# Side-chain changes in a minibinder against a bacterial PIN domain

A tryptophan on a short helix marks the binding site on the target, a bacterial PIN domain-containing protein. Around it lie aliphatic side chains, a tyrosine, a phenylalanine and scattered acidic groups.

Target sequence: MIAADTSAWVDYSKGVESSCSKHLEAAIFDGSLTMPAPVLFEILSAPGLTKEAEKSILELPRLEITTGFWDRAGRLRRAILKIGLKARSMDCLIAQNCIDHGIGLIASDRDFRHYLKFGLKIV

Starting binder, 75 residues: MSEEERRLLRFARRVHGAMAAILQIYFQRKAAEEDEDEDEDEEEEEAEELYREMRSIARSARRRLMKRFIERISA

Predicted complex (target, then binder):
């Protein structure tokens, strides 16, 4: 299984020829694409979400939250902030969700590189 | 076409339906960051229009992928 950050989806939809687009296409081809639970939360929280959009999102496989996830994610964010790096809460939740499942993240946002030493695999 | 290939095509369709939703929300958030004066009724109509546009984009992406998929399984 492999997950994708929102930036990869934008690139793919526009036909941008990039590493992210190619990896996302391959994940669709082999049926390995899955949704991080924090991304699902963010999408479902949007006031303008249509009924059709919600149905589509709920039909995708997702990375379930595992025991201790919230503690680990909070400590992960603290560790990054203590060394003076940017760590948005949502990015941290996405990273920890992927780490917990041992799967890679397709992302073009360089801020995810901060998580490599904590076990995140960036594709 | 095999059962496995049909299963993967159904998955691809589902992914592209979800992609429309992801894109809709991404662009709605960017628009909200730029425009703070919003009429609730206009927001609802704009959201439905945006979703239709994102679905059209998603269908185009799906057509590109489907062409490549068919070429691969026919090789």
């Amino acid at each position: 299984m492999i997950a994708a950050d929102t930036s990869a989806w934008v690139d793919y939809s526009k036909g941008v020829e990039s590493s992210c687009s190619k990896h996302l296409e391959a994940a669709i081809f082999d049926g390995s694409l899955t949704m991080p639970a924090p991304v699902l939360f963010e999408i479902l929280s949007a006031p303008g979400l249509t009924k059709e959009a919600e149905k589509s999102i709920l039909e995708l496989p997702r990375l379930e939250i595992t025991t201790g996830f919230w503690d680990r994610a909070g400590r992960l964010r603290r560790a990054i902030l203590k060394i003076g790096l940017k760590a948005r809460s949502m990015d941290c939740l996405i990273a920890q969700n992927c780490i917990d499942h041992g799967i890679g993240l397709i992302a073009s946002d360089r801020d995810f590189r901060h998580y490599l030493k904590f076990g995140l695999k960036i594709v | 076409m095999s059962e496995e290939e049909r299963r993967l095509l159904r998955f691809a369709r589902r992914v592209h339906g979800a992609m429309a939703a992801i894109l809709q929300i991404y662009f709605q958030r960017k628009a909200a960051e730029e425009d703070e004066d919003e009429d609730e009724d206009e927001e609802e109509e704009e959201a439905e229009e945006l979703y239709r546009e994102m679905r059209s984009i998603a269908r185009s992406a799906r057509r590109r992928l489907m062409k490549r998929f068919i070429e691969r399984i026919s090789a």

Nothing here is measured in a laboratory: the structures are predictions, and each outcome reflects a computed rating of the interface. The binder lays its first helix across target Trp9, with its second helix alongside. Each variant is made from, and compared with, the best design so far, called the incumbent. Changed residues always belong to the binder, and the partners they touch to the target.

## Variant 1

Glycine goes in place of Met19, which packs against target Trp9, Tyr12 and Ser13, and lysine in place of Arg72, which rests on Phe29. The variant scores below the starting design. No reliable binding arrangement emerges. Glycine removes a flexible hydrophobic side chain and favors helices poorly, making it the likelier cause.

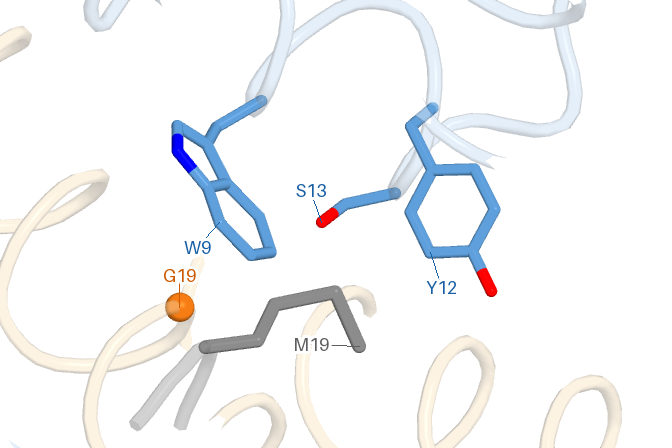
Glycine in place of Met19 near target Trp9, Tyr12 and Ser13, with the old side chain gray, the new orange and target residues blue. Only one of the repeated predictions is pictured each time, with dashes for its possible hydrogen bonds; the text counts only contacts that most of the models share.

## Variant 2

Glycine in place of Met19 now comes with tyrosine in place of Phe11, whose ring contacts target Gly31, Leu33 and Pro61. Predicted affinity decreases, and the binder's placement is uncertain. The shared glycine could account for this, so the added hydroxyl cannot be judged.

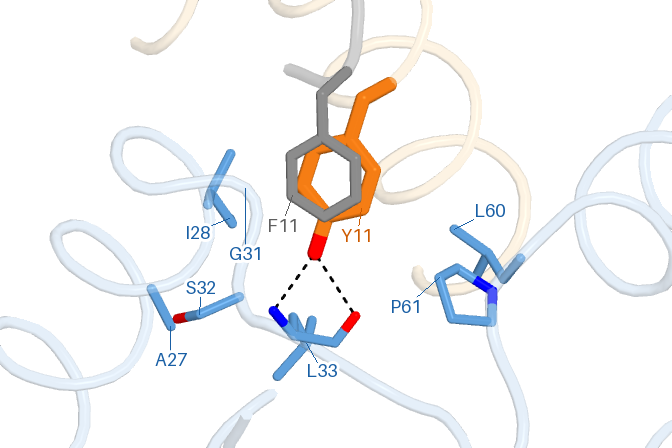
Tyrosine in place of Phe11, near target Gly31, Leu33 and Pro61.

## Variant 3

The second helix receives glutamate in place of Tyr51, which touches target Glu52 and Ala53, and methionine in place of Leu65, which touches Glu25, Ile28 and Phe29. The modelled interaction gets much stronger, and this variant becomes the incumbent.

Glu51 only grazes Gly48, and Met65 keeps just Phe29. Elsewhere, binder Arg14 gains a salt bridge to Glu59 and contact with Ser56, and binder Arg64 reaches Gly15. The binder may be seated better, but the thinner contacts at the changed positions do not explain the gain.

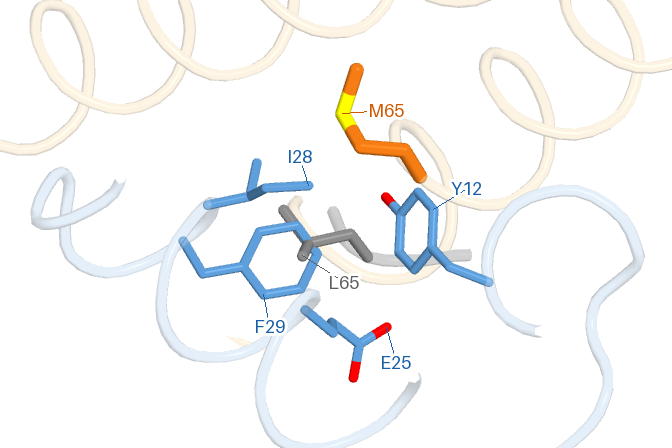
Methionine in place of Leu65, with target Tyr12, Glu25, Ile28 and Phe29.

## Variant 4

Leucine goes in place of both Arg13, which has no consistent partner, and Ile25, which packs against target Thr6, Glu42 and Ile43. The variant scores above the incumbent and succeeds it. Leu13 stays off the interface, Leu25 retains Thr6 and Glu42, and binder Leu23 picks up Val10. Leucine suits helices better than isoleucine does, which may help, though the contacts offer no clear explanation.

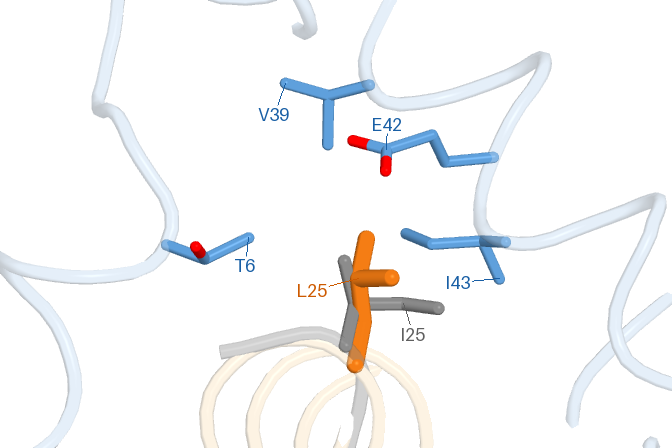
Leucine in place of Ile25, with target Thr6, Val39, Glu42 and Ile43.

## Variant 5

This variant has arginine in place of Ala18, which sits against target Ser56 and Ile57, and serine in place of Phe69, which contacts Phe29. Predicted affinity decreases sharply, leaving no dependable model of the complex. A long, charged side chain probably fits badly where a methyl group sat, and serine gives up aromatic packing.

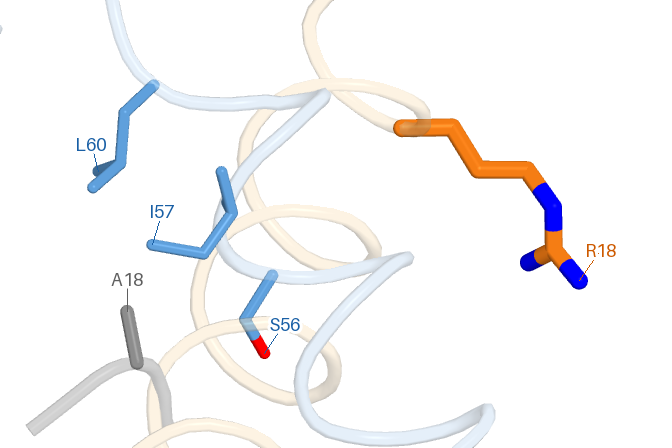
Arginine in place of Ala18, overlaid on the earlier pose near target Ser56, Ile57 and Leu60.

## Variant 6

Isoleucine goes in place of Ala21, which only brushes target Ile43, Leu49 and Ala53, and tyrosine in place of Leu25, which touches Thr6 and Glu42. The modelled interaction gets stronger, and both changes pass into the new incumbent.

Ile21 packs against Ile43 and Leu49, while Tyr25 lies on Val39, Glu42 and Ile43. Binder Tyr26 also gains a hydrogen bond to the Ala4 backbone and contact with Asp5. Together, the larger side chains appear to fill a mostly hydrophobic patch more completely.

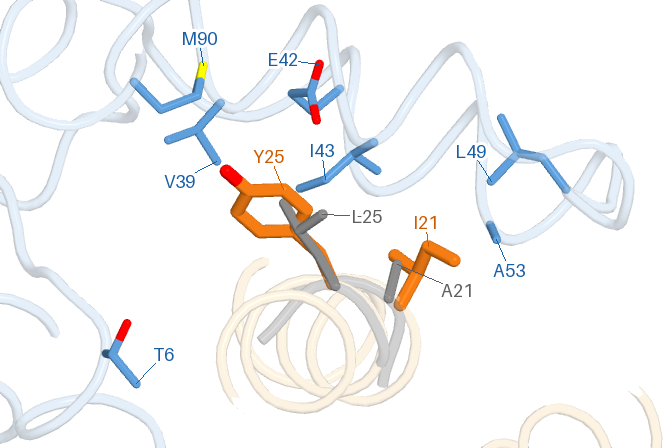
Isoleucine in place of Ala21 and tyrosine in place of Leu25, near target Val39, Glu42, Ile43 and Leu49.

## Variant 7

Glycine in place of Met19, now lying on target Trp9 and Tyr12, is paired with phenylalanine in place of Ala61, which touches Ser13. The pair scores far below the incumbent, and the binder finds no settled position. One change plausibly leaves a cavity while the other crowds a close approach.

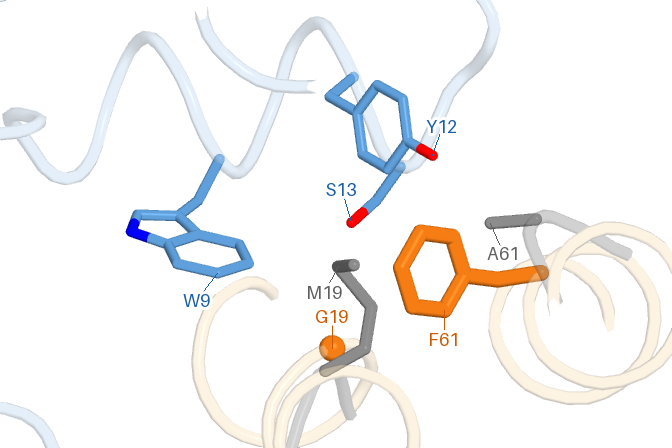
Glycine in place of Met19 and phenylalanine in place of Ala61, with target Trp9, Tyr12 and Ser13.

## Variant 8

Tyrosine goes in place of Phe27, which contacts target Val10 and Lys14, and phenylalanine again in place of Ala61, beside Ser13. Predicted affinity decreases steeply, with no trustworthy docking. The recurring bulk at position 61 is more suspect than the extra hydroxyl.

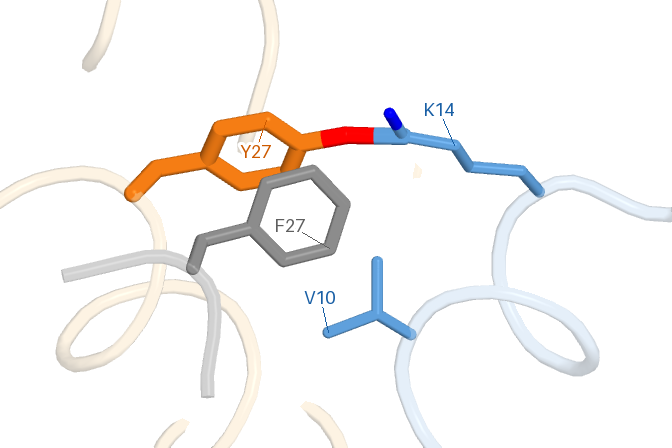
Tyrosine in place of Phe27, with target Val10 and Lys14.

## Variant 9

The first helix takes proline in place of Glu3, which has no regular target contact, and glycine in place of Arg14, the salt-bridge partner of target Glu59. The modelled interaction gets much weaker and its geometry becomes uncertain. Glycine cannot pair with the acid, and both new residues may loosen the helix.

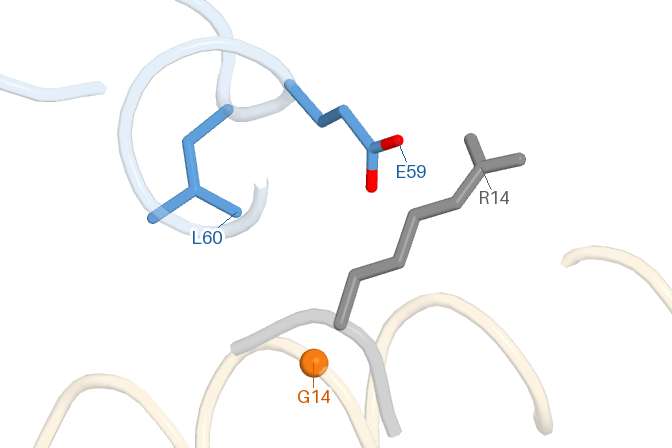
Glycine in place of Arg14, overlaid on the earlier pose near target Glu59 and Leu60.

## Variant 10

Glycine in place of Arg14, opposite target Glu59, accompanies lysine in place of Arg68, which forms a salt bridge with Glu25 and leans on Phe29. The variant scores well below the incumbent and lacks a credible bound structure. Lysine preserves the charge, so suspicion falls mainly on the glycine.

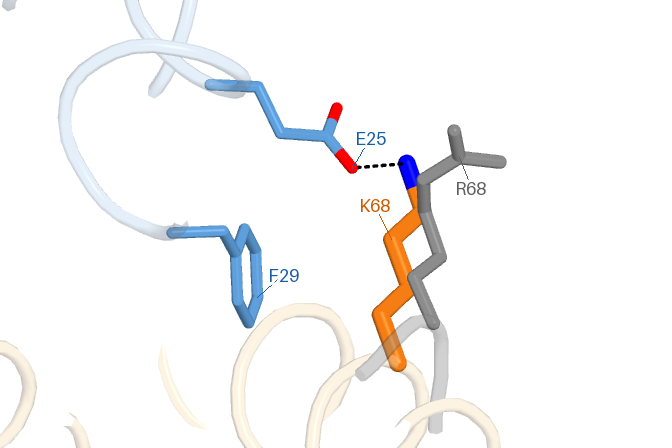
Lysine in place of Arg68, with target Glu25 and Phe29.

## Variant 11

Lysine goes in place of Arg68, which engages target Glu25 and Phe29, and histidine in place of Arg72, also on Phe29. Predicted affinity decreases. Lys68 keeps the packing and the salt bridge, whereas His72 has no stable contact. The shorter histidine probably fails to reach the ring, though lysine may also carry a cost.

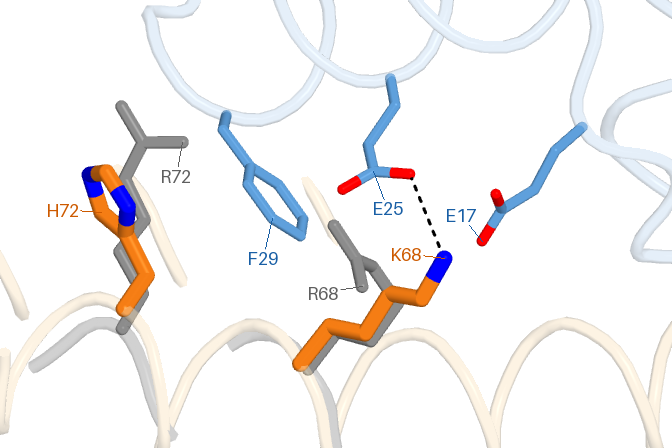
Lysine in place of Arg68 and histidine in place of Arg72, with target Glu17, Glu25 and Phe29.

## Variant 12

Here arginine stands in place of Phe11, nestled among target Ile28, Gly31, Leu33 and Pro61, and histidine in place of Arg72, next to Phe29. The modelled interaction gets far weaker, and no convincing arrangement remains. The drop exceeds that of the previous histidine variant, suggesting that this nonpolar pocket accepts a charge poorly.

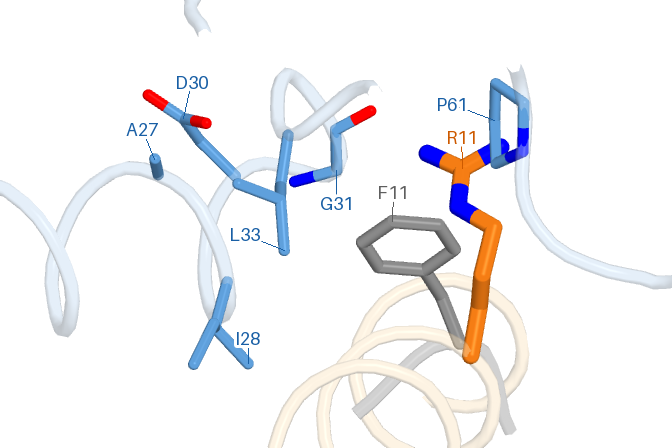
Arginine in place of Phe11, overlaid on the earlier pose near target Ile28, Gly31, Leu33 and Pro61.

## Variant 13

Glycine in place of Arg14, which pairs with target Glu59, joins phenylalanine in place of Ala61, which meets Ser13. This combination scores far below the incumbent, with the binder's position unresolved. Lost charge pairing and crowding could each contribute.

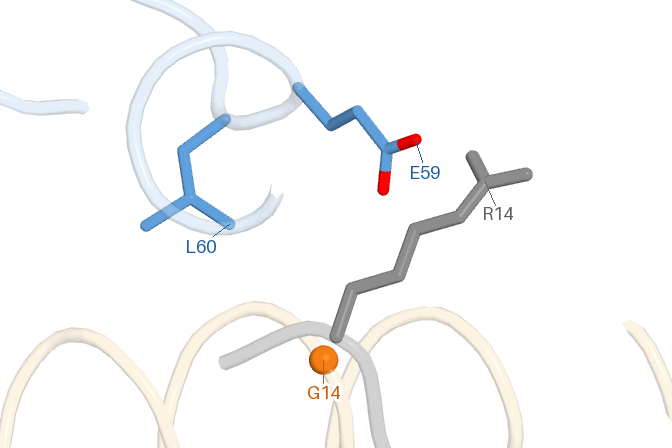
Glycine in place of Arg14, overlaid on the earlier pose beside target Glu59 and Leu60.

## Variant 14

Threonine goes in place of Ile57 and phenylalanine in place of Ala61, where both original residues touch target Ser13. There is a large decrease in predicted affinity.

Thr57 keeps Ser13, but Phe61 lies on Tyr12. Binder His16 loses its hydrogen bond and packing with that tyrosine, binder Val15 loses Trp9, and binder Lys30 comes close to the like-charged target Lys14. The new ring seems to displace the first helix from its partners, although threonine's share is unknown.

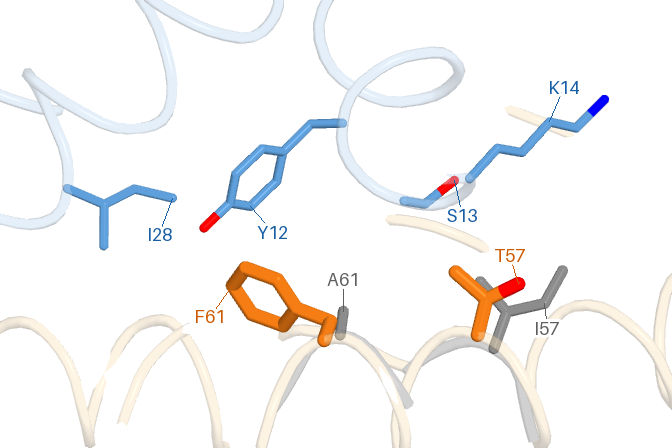
Threonine in place of Ile57 and phenylalanine in place of Ala61, with target Tyr12, Ser13, Lys14 and Ile28.

## Variant 15

Serine goes in place of Leu8, which touches target Asp30, and leucine in place of Tyr25, which covers Val39, Glu42 and Ile43. The modelled interaction gets markedly weaker.

Ser8 hydrogen-bonds to the Phe29 backbone. Leu25 misses Val39, and binder Tyr26 loses its Ala4 hydrogen bond and Asp5 contact. These contacts arrived with Tyr25, suggesting that its ring helps position its neighbor. Leucine served in an earlier incumbent, however, so the loss of Leu8 may also matter.

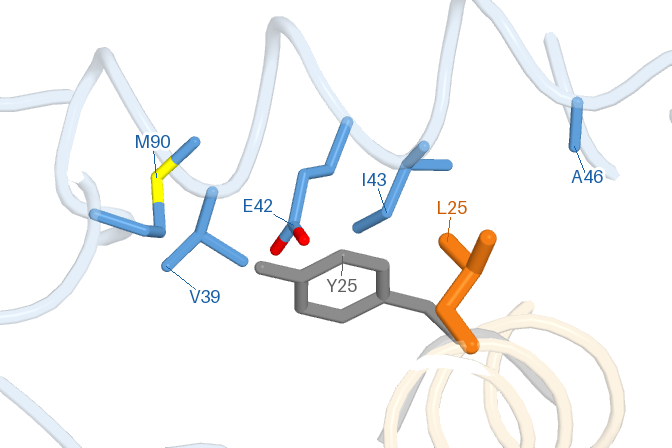
Leucine in place of Tyr25, near target Val39, Glu42, Ile43 and Ala46.

## Variant 16

Aspartate goes in place of Tyr26, which hydrogen-bonds to the target's Ala4 backbone and packs against Asp5, Thr6, Trp9 and Val39. Proline goes in place of Arg64, which hydrogen-bonds to the Ser13 backbone and touches Gly15. The variant scores far below the incumbent and cannot be placed reliably. Aspartate probably both empties the pocket and repels Asp5, while proline may kink the second helix.

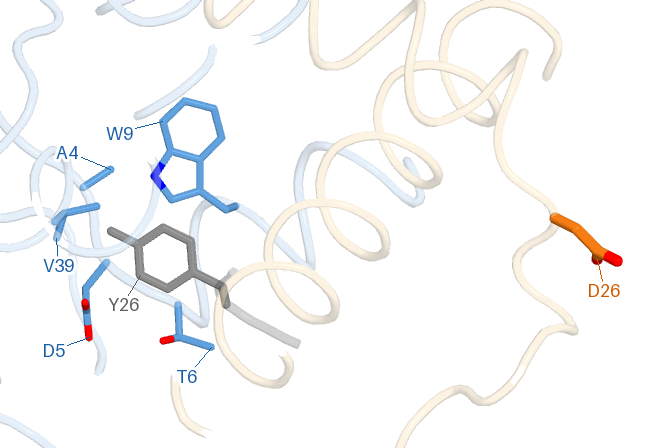
Aspartate in place of Tyr26, overlaid on the earlier pose near target Ala4, Asp5, Thr6, Trp9 and Val39.

## Variant 17

Leucine goes in place of His16, which hydrogen-bonds to target Tyr12 and touches Ile28, and tryptophan in place of Glu33, which forms a salt bridge with Arg88. Predicted affinity decreases greatly, and the complex is poorly defined. Neither replacement can reproduce the original polar pairing, a likely reason for the decline.

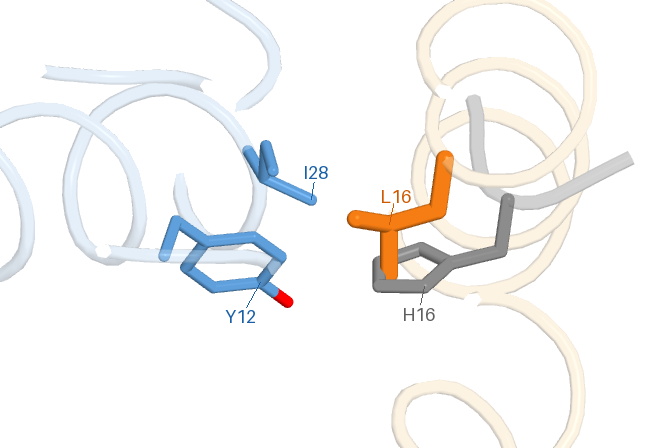
Leucine in place of His16, overlaid on the earlier pose near target Tyr12 and Ile28.

## What the predictions favor

The best design is variant 6, which scores far above the start and has a confidently modelled interface. It carries Leu13, Ile21, Tyr25, Glu51 and Met65.

Final sequence: MSEEERRLLRFALRVHGAMAIILQYYFQRKAAEEDEDEDEDEEEEEAEELEREMRSIARSARRRMMKRFIERISA

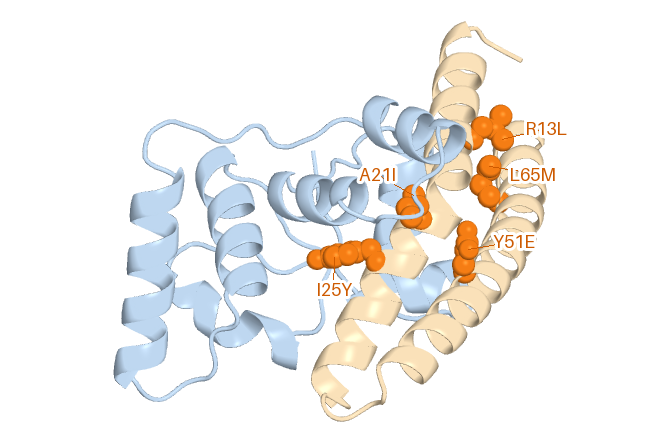
The final complex, with the target pale blue, the binder pale orange and side chains that differ from the start as orange spheres.

Because all changes come in pairs, preferences at single positions are inferences. The predictions favor a largely hydrophobic first helix: binder Val15, Met19, Ile22, Leu23 and Tyr26 around target Trp9, Phe11 against Leu33 and Pro61, and bulky Ile21 and Tyr25 over Val39, Ile43 and Leu49. On the second helix, binder Met65, Phe69 and the long arginines at 68 and 72 cover target Phe29.

Matched polar groups complete the modelled interface. Binder Arg14, Arg68 and Glu33 pair with target Glu59, Glu25 and Arg88 respectively, and binder Arg29 with Asp5 and Asp91. Binder His16 and Tyr26 hydrogen-bond to Tyr12 and the Ala4 backbone.

The predictions favor keeping alanine at binder positions 18 and 61, where room seems scarce. They argue against charges at 11 and 26, the loss of polar pairings, and glycine or proline within the contacting stretches of either helix.